# Shaping an antibody Fv against a bacterial transcriptional accessory protein

The starting design is an antibody Fv that sits across a partly aromatic, partly charged face of a bacterial transcriptional accessory protein, possibly a single domain of it. Structures and effects on binding alike are computational judgements, not measurements.

Target sequence: MAFPLDPRDKIETFEFDPRVKTPEDLVTGMELPGIVTNITNFGAFVDIGVHQDGLVHISQLAYRFVKDPNEVVKLHQHVRVKVLEVDRRRHRISLTMKF

Starting design: VH: QVQLQQSGGGLVQPGGSMKIFCAASGFGLYFEYEDWVRQSPEKGLEWVAEITVGKKYTETYYAESVKGRFTITRDDSKSRMSLQMNSLRAEDTGIYYCSGTNLYNQYWGQGTTVTVSS VL: DIQLTQTPLSLPVSLGDQASISCRSSQSLLDSNGVNLLHWYLQKPGQSPKLLIYKASNRASGVPDRFSGSGSGTDFTLKISSVEAEDLGVYFCSQDYDIPTFGGGTKLEIK

The two are predicted to dock like this:
């Protein structure tokens, strides 16, 4: 029995924002798509396509108190984040999901 | 309340070694980065070393005056940072403070004195 | 290394006076996002330094609004609108634009 053609009907893709390729391209207030790459006790690391993950601190995950970041995000989840701060000396990108 | 409690320190001869500690009290406290800063009458406040909380990499940074002699480490299971100081010199004498930074909050330990003298 | 020069070295005041402390940097502390990476600390007698002002003008948590910071690039000022007894001690500016450094301090003291 042959299947109908077009196996790609349900394929979803993720794309990084093409405006940014390195941390030097980031500006405070930019809204970017990202992928959760790690979850820790103090927040979630998010890949935004600049070869350096940003951190969404636990206080920045939601407008409510969050006890455990796993309550709000999952590994590999597609998210939208806003750039709060770029600390180039410490290689730290601070992000928020509260916007 | 968050407190950083320091321990270690004291008198040591030139060329000797010493390890000093900084422990966080307060449940679940995590710092994005932690520093050692020392203070002496001759040099005032002097940044010594920094360690960051990383996802894939722990990054450490050292003042040129201590590079190769001092090692900063963190033991997350004990909520404790330490500074191993080797090949100590008289100019390393001072009060050593630890600090920890989390977003817009910064906390400091009480200081511990390291005296390098014969 | 970036040198920070504070003036004056000693600032005698009466309680209730306005106080003003200057910090001058050997190079600009303004980063590519328009943020001045200059900070102010107070060290009270017998205590560790405590952060007062970060990024030139932002008060740290719990710092009274009588403290204000201003300036940009190389020239920065800390002002205390009405000095109280608990404000006495040594004030330091600090930068972390590059390898962190501190100013030499300004001692705020009575009379």
């Amino acid at each position: 029995m042959a299947f109908p053609l077009d196996p790609r009907d349900k394929i979803e893709t993720f794309e990084f924002d093409p405006r940014v390729k390195t941390p030097e391209d980031l500006v405070t207030g930019m809204e970017l798509p990202g992928i959760v790459t790690n979850i820790t006790n103090f927040g979630a690391f998010v890949d935004i396509g600049v070869h350096q993950d940003g951190l969404v601190h636990i206080s920045q995950l939601a407008y409510r108190f969050v006890k455990d970041p796993n309550e709000v995000v999952k590994l590999h989840q597609h998210v939208r984040v806003k750039v709060l701060e770029v600390d180039r000396r410490r290689h730290r990108i601070s992000l928020t999901m509260k916007f | 309340q968050v407190q950083l409690q320091q321990s270690g320190g004291g008198l040591v001869q030139p060329g000797g070694s010493m390890k000093i500690f900084c422990a966080a009290s307060g449940f679940g406290l995590y710092f994005e980065y932690e520093d050692w800063v020392r203070q002496s009458p001759e040099k005032g406040l002097e940044w010594v070393a920094e360690i960051t909380v990383g996802k894939k990499y722990t990054e450490t940074y050292y003042a040129e005056s201590v590079k190769g002699r001092f090692t900063i480490t963190r033991d997350d299971s004990k909520s404790r940072m330490s500074l191993q100081m080797n090949s100590l010199r008289a100019e390393d004498t001072g009060i050593y403070y630890c600090s920890g930074t989390n977003l817009y909050n910064q906390y400091w330990g009480q200081g511990t004195t390291v005296t390098v003298s014969s | 290394d970036i040198q920070l020069t504070q003036t004056p070295l000693s600032l005698p005041v009466s309680l209730g006076d306005q106080a003003s402390i200057s910090c001058r940097s050997s190079q600009s502390l303004l980063d590519s996002n328009g943020v001045n990476l200059l900070h102010w600390y107070l060290q009270k007698p017998g205590q560790s330094p405590k952060l007062l002002i970060y990024k030139a003008s932002n008060r740290a948590s719990g710092v009274p609004d009588r403290f204000s910071g201003s300036g940009s690039g190389t020239d920065f000022t800390l002002k205390i609108s009405s000095v109280e007894a608990e404000d006495l001690g040594v004030y330091f500016c600090s930068q972390d634009y590059d390898i962190p450094t501190f100013g030499g301090g300004t001692k705020l003291e009575i009379k």

Numbering runs sequentially along each chain. Antibody residues are marked heavy or light, and all others belong to the target.

The heavy chain covers the aromatic patch. Heavy Tyr30 lies against Asn41 and Phe42, while heavy Val53 meets Phe42 and makes a backbone hydrogen bond to Arg92. Heavy Lys55 runs along Phe45, hydrogen bonds to Thr37 and forms a salt bridge with Asp53.

The charged patch centres on Arg89 and Arg90. Heavy Glu50 pairs with both, heavy Tyr33 rests on Arg90, and light Pro100 rests on Arg89. Light Asp96 pairs with Arg90 and makes a backbone hydrogen bond to Arg89. Nearby, light Lys55 forms a salt bridge with Glu85.

## 1. Light Asp98Ser

Light Asp98Ser leaves predicted binding unaffected. The aspartate, in CDR-L3, only grazes Arg89. The serine makes a backbone hydrogen bond to that arginine while light Asp96 loses its own, so the exchange probably evens out. The starting design stays.

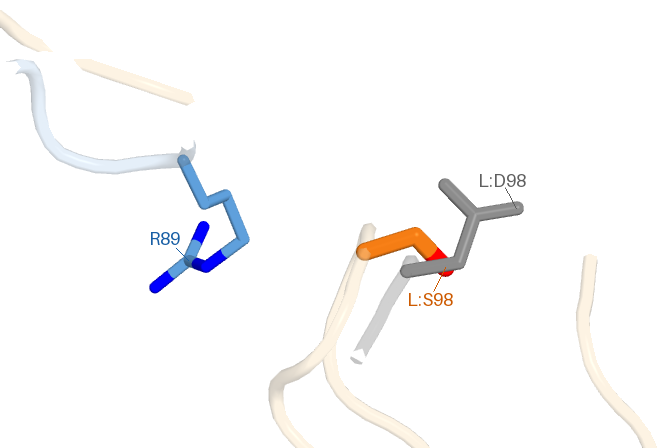
Light Asp98Ser beside target Arg89, with the old side chain gray, the new one orange and target residues blue. In every panel, a dashed line is a polar contact in that particular model; a bond that most other predictions lack is treated as absent in the text.

## 2. Light Leu37Arg

The light Leu37Arg variant is predicted to bind more strongly than the starting design. The leucine, in CDR-L1, has no consistent contact with the target, whereas arginine forms salt bridges with Glu85 and Asp87. Its broad, positive guanidinium group suits these neighbouring carboxylates, apparently enough to outweigh the like charge of Arg90 close by.

Elsewhere, light Lys55 gives up Glu85, heavy Glu32 and heavy Asn102 settle against His57, and light Asn33 hydrogen bonds to the backbone of Pro23. The mutation is carried forward.

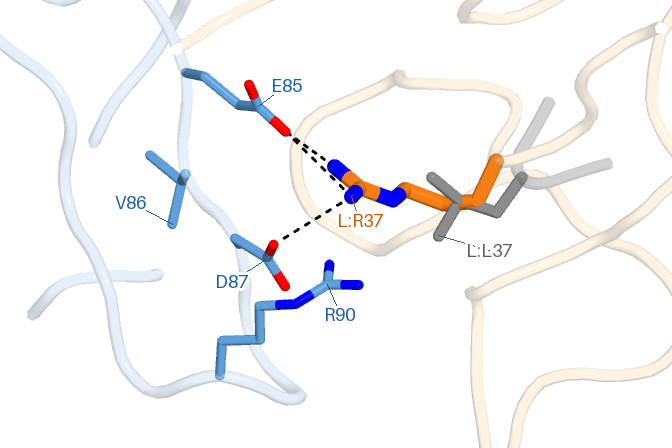
Light Leu37Arg with target Glu85, Val86, Asp87 and Arg90.

## 3. Heavy Tyr33Glu + light Asp96Tyr

After heavy Tyr33Glu + light Asp96Tyr, binding looks greatly reduced in the prediction. Both original residues hold Arg90, the tyrosine by packing and the aspartate by a salt bridge, though the aspartate also lies near the like-charged Asp87. Neither replacement can be placed reliably. Dismantling the surroundings of Arg90 is a plausible cause, but the blame cannot be divided, and both mutations are dropped.

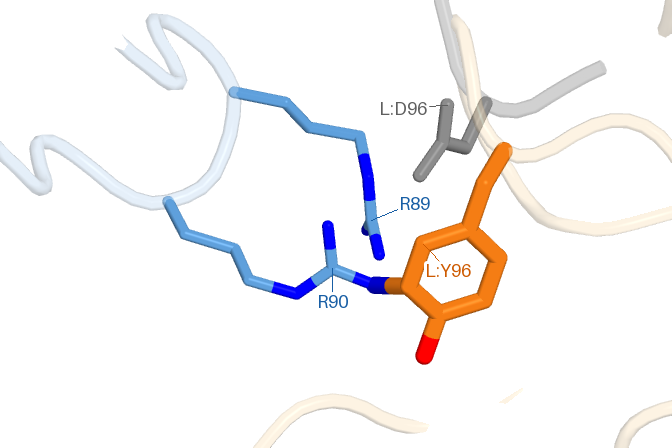
Light Asp96Tyr with target Arg89 and Arg90.

## 4. Light Asp98Ser

Modelled binding after light Asp98Ser, now alongside light Arg37, is about the same. This time the serine merely brushes Arg89, as the aspartate does. Heavy Asn102 loses a hydrogen bond to His57 at no evident cost, and the mutation is not kept.

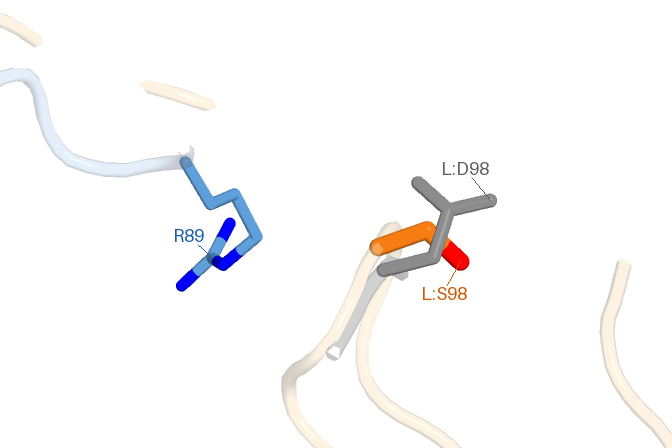
Light Asp98Ser next to target Arg89.

## 5. Heavy Glu32Ala + light Arg37Lys

For heavy Glu32Ala + light Arg37Lys, computed binding is lower. Heavy Glu32, in CDR-H1, lies against Leu55 and His57, while the short alanine has only a faint contact with Arg92. Lysine at light 37 keeps the salt bridge to Glu85 but misses Asp87. Light Lys55 regains Glu85, and light Asn33 loses its bond to Pro23.

Either the lost packing or the narrower reach of lysine's charged tip could be responsible. Neither mutation is retained.

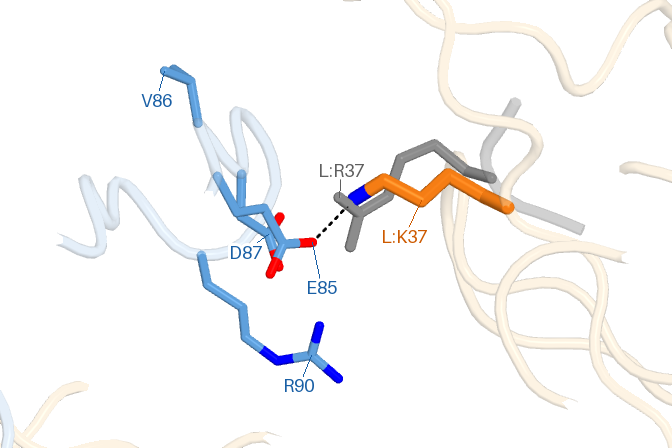
Light Arg37Lys with target Glu85, Val86, Asp87 and Arg90.

## 6. Light Tyr97Gly

The bottom line on light Tyr97Gly is no real change in predicted binding. Tyrosine and glycine alike hardly reach Arg89, which suggests that the ring contributes little to the interface. Light Arg37 gains packing against Asp87, and heavy Asn102 loses its hydrogen bond to His57. The tyrosine stays.

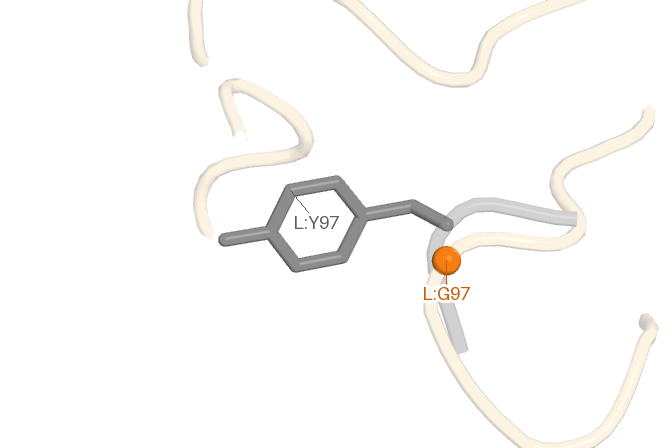
Light Tyr97Gly, with no target residue near enough to be drawn.

## 7. Light Pro100Tyr

The light Pro100Tyr variant is expected to bind far less strongly than the best design so far. Proline rests against Arg89, whereas tyrosine lies on Arg90 and hydrogen bonds to it. Light Lys55 also recovers its salt bridge with Glu85.

The other losses are on the heavy chain: heavy Lys55 loses its bond to Thr37 and its packing against Asn38, and heavy Asn102 loses its bond to His57. The large ring may shift how the whole Fv sits, at a cost its local contacts cannot repay. Proline is retained.

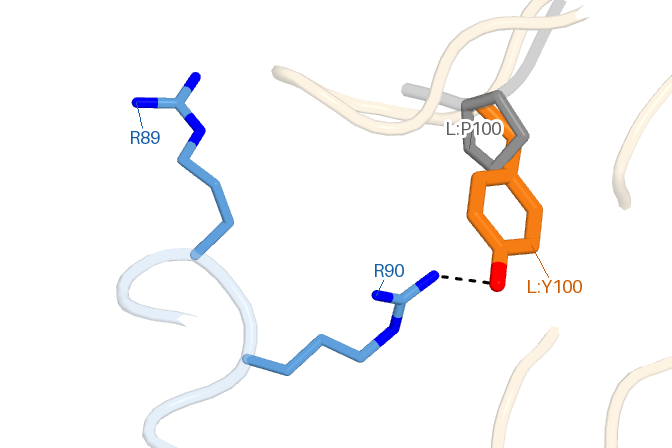
Light Pro100Tyr with target Arg89 and Arg90.

## 8. Heavy Val53Leu + light Asp98Ser

After heavy Val53Leu + light Asp98Ser, binding is unchanged as far as the prediction can tell. Leucine reproduces valine's contact with Phe42 and its backbone bond to Arg92, so the extra carbon seems to add little. The serine makes a backbone bond to Arg89, and light Arg37 gains a bond to the Val86 backbone and packing against Asp87. These additions bring no clear benefit, and the pair is left behind.

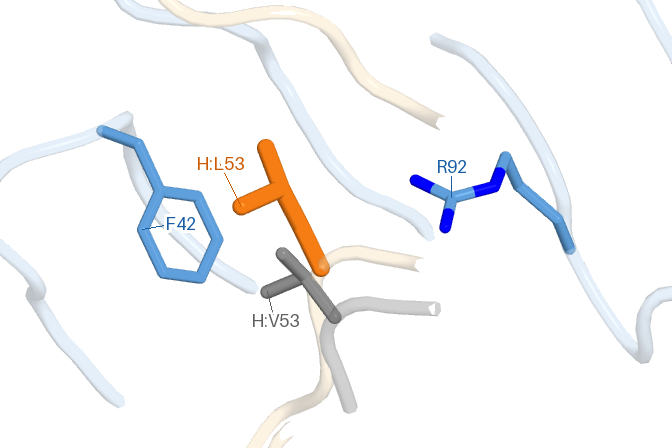
Heavy Val53Leu with target Phe42 and Arg92.

## 9. Heavy Thr52Val

Predicted binding after heavy Thr52Val is stronger. The threonine, in CDR-H2, only skims Arg90 and Arg92. Valine has nearly the same shape, with a methyl in place of the hydroxyl, and it fits against Arg90. Heavy Glu32 also gains a salt bridge with Arg92.

Arginine has a hydrocarbon stem beneath its charged tip, and a small nonpolar neighbour probably suits that surface. Valine is carried forward.

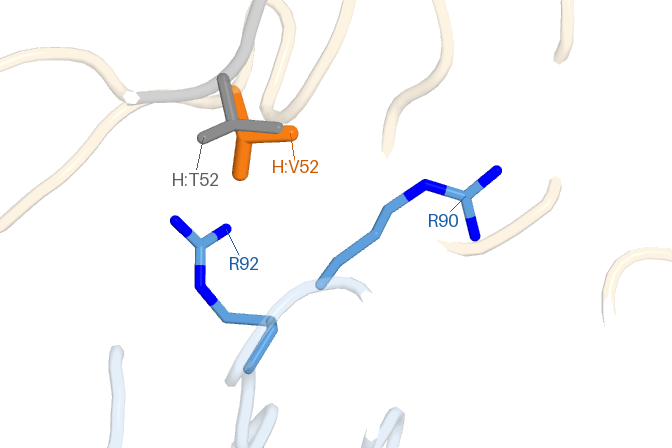
Heavy Thr52Val with target Arg90 and Arg92.

## 10. Light Asp98Ser

For light Asp98Ser, with heavy Val52 now in place, computed binding holds steady. A glancing contact with Arg89 becomes a backbone hydrogen bond, and no other contact changes. That bond alone seems worth little, and the best design so far stands.

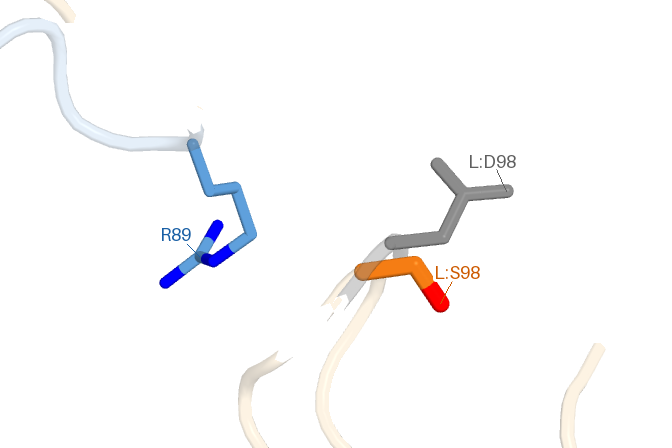
Light Asp98Ser and target Arg89.

## 11. Heavy Lys55Tyr + light Arg37Pro

The verdict on heavy Lys55Tyr + light Arg37Pro is poorer predicted binding. Tyrosine lies against Thr37, Asn38 and Phe45, but lacks the lysine's hydrogen bonds to Thr37 and Asn38 and its salt bridge with Asp53. Proline at light 37 abandons Glu85 and Asp87 and finds no lasting partner. Heavy Tyr104 also comes away from Glu85, and light Asn33 from Pro23.

Each mutation removes a positive charge facing acidic target residues, so both may contribute. Neither is kept.

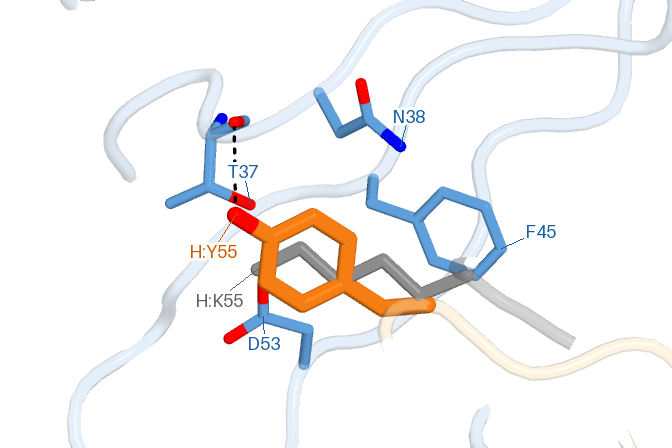
Heavy Lys55Tyr with target Thr37, Asn38, Phe45 and Asp53.

## 12. Heavy Val53Pro

The heavy Val53Pro variant is predicted to bind more strongly than the best design so far. Proline keeps valine's packing against Phe42 and its backbone bond to Arg92. Heavy Glu32 gains a hydrogen bond to Ser94, while giving up its contact with Leu55 and its salt bridge with Arg92.

The contacts do not clearly explain the gain. Proline restricts the backbone, and may hold CDR-H2 in a shape that already fits. It is carried forward.

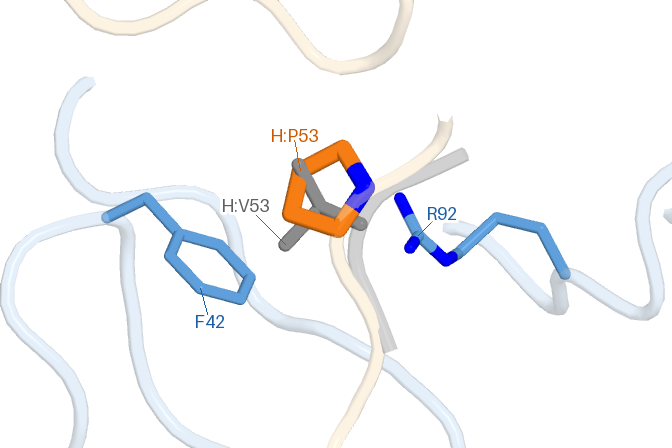
Heavy Val53Pro with target Phe42 and Arg92.

## 13. Heavy Tyr30Trp

After heavy Tyr30Trp, modelled binding appears unchanged. Both rings lie on Asn41 and Phe42, and both residues make a backbone hydrogen bond to His57. The larger indole also reaches Ile58, but tyrosine presumably covers the useful surface already, and it stays.

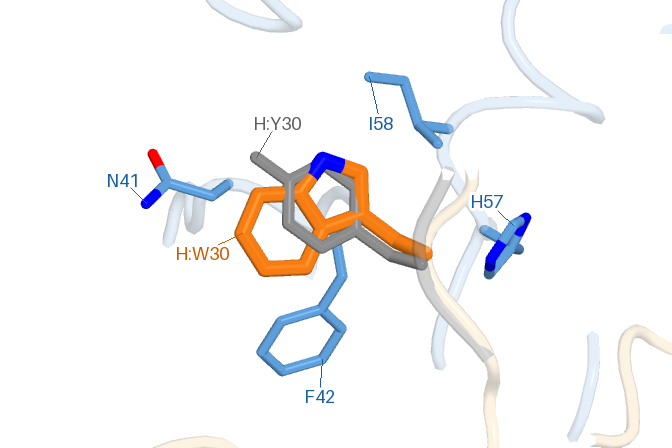
Heavy Tyr30Trp with target Asn41, Phe42, His57 and Ile58.

## 14. Heavy Asn102Val + light Asp98Ser

Computed binding after heavy Asn102Val + light Asp98Ser is stronger. In CDR-H3, valine keeps the asparagine's packing against His57 without the hydrogen bond. The serine turns a marginal contact with Arg89 into a backbone bond, and light Lys55 no longer rests on Glu85.

The serine alone is neutral in earlier designs, which hints that a nonpolar side chain suits the His57 ring. Valine is not tested alone, however, so the gain belongs to the pair. Both are carried forward.

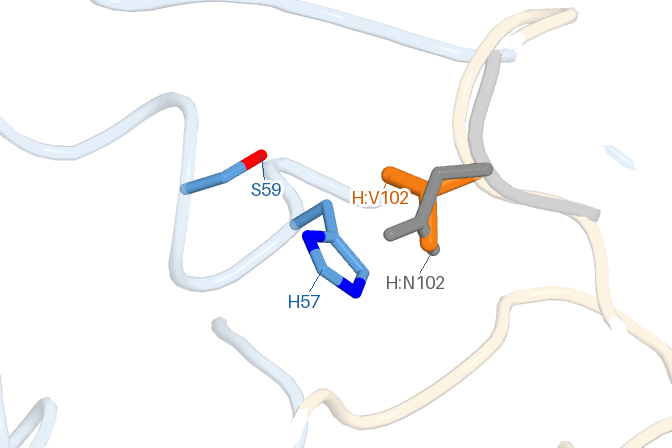
Heavy Asn102Val with target His57 and Ser59.

## 15. Heavy Leu29Gln

For heavy Leu29Gln, predicted binding is steady. Neither side chain at this CDR-H1 position engages the target consistently, which probably explains why a change of polarity matters so little. Leucine remains.

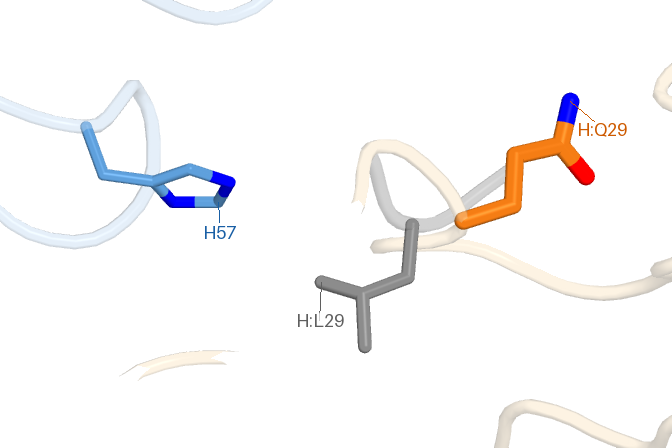
Heavy Leu29Gln with target His57.

## 16. Light Pro100Leu

Light Pro100Leu comes out with computed binding unaffected. Leucine lies against Arg89 just as proline does. Set beside the tyrosine result, this suggests that the site accepts an aliphatic side chain more readily than a bulky aromatic one. Proline stays.

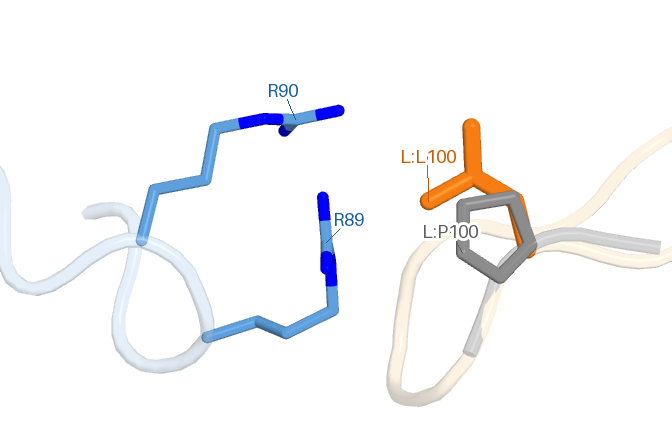
Light Pro100Leu with target Arg89 and Arg90.

## 17. Heavy Phe31Thr + heavy Val52Tyr

The heavy Phe31Thr + heavy Val52Tyr variant is predicted to bind far less strongly than the best design so far. At heavy 31, both residues only graze His57. At heavy 52, tyrosine still lies against Arg90 and adds a hydrogen bond to its backbone, so the contacts do not explain the drop.

Tyrosine may crowd a site suited to valine, or the phenylalanine may support CDR-H1 from within. The two possibilities cannot be separated here, and both mutations are dropped.

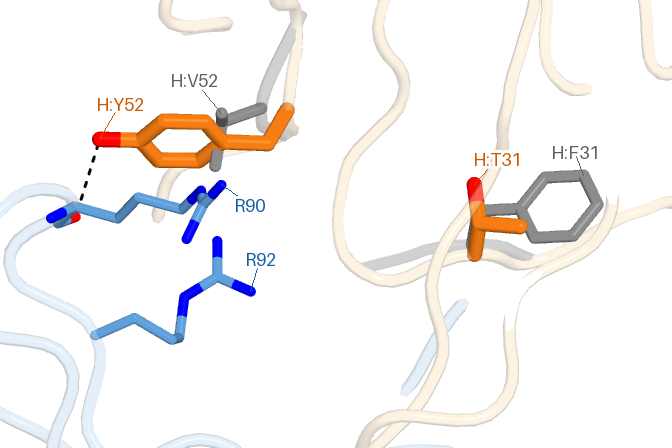
Heavy Phe31Thr + heavy Val52Tyr with target Arg90 and Arg92.

## The final design and what this target wants

The best design overall is design 14, which carries heavy Thr52Val + heavy Val53Pro + heavy Asn102Val + light Leu37Arg + light Asp98Ser. It is predicted to bind far better than the start, and its interface is modelled with confidence.

Final design: VH: QVQLQQSGGGLVQPGGSMKIFCAASGFGLYFEYEDWVRQSPEKGLEWVAEIVPGKKYTETYYAESVKGRFTITRDDSKSRMSLQMNSLRAEDTGIYYCSGTVLYNQYWGQGTTVTVSS VL: DIQLTQTPLSLPVSLGDQASISCRSSQSLLDSNGVNRLHWYLQKPGQSPKLLIYKASNRASGVPDRFSGSGSGTDFTLKISSVEAEDLGVYFCSQDYSIPTFGGGTKLEIK

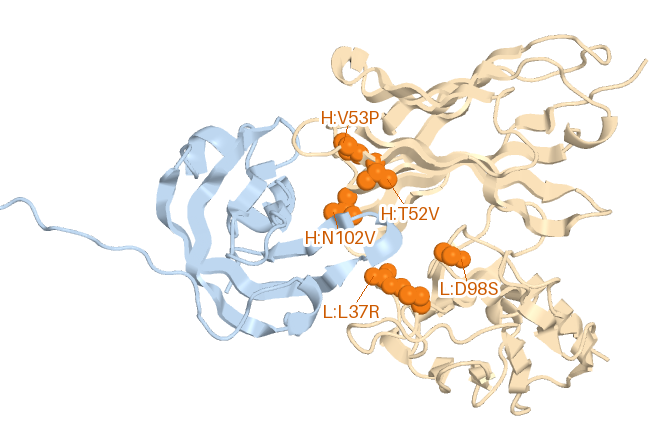
The final complex, with the target pale blue, the binder pale orange and side chains that differ from the start as orange spheres.

On the charged patch, the predictions favor arginine at light 37, spanning Glu85 and Asp87. Around Arg89 and Arg90 they favor acidic partners, heavy Glu50 and light Asp96, combined with packing from heavy Tyr33, a small nonpolar valine at heavy 52, and proline or leucine at light 100.

On the aromatic patch, they favor tyrosine or tryptophan at heavy 30 and proline at heavy 53 against Phe42, with heavy Lys55 reaching along Phe45 to Asp53. His57 is met by heavy Glu32 and heavy Val102, the latter favored together with light Ser98. Heavy Leu103 against Gln60 and Leu84, heavy Tyr104 against Glu85, and light Asn33 bonding to the Pro23 and Leu26 backbone complete the interface, although these, like heavy Glu50, are never varied.

The predictions disfavor tyrosine at light 100. With the caution due to paired mutations, they also argue against tyrosine at heavy 52 and against stripping partners from Arg90 or the target's acidic residues. Extra contacts alone are a poor guide, since the favored designs match charge and fit compact side chains against the target while preserving its hold on both chains.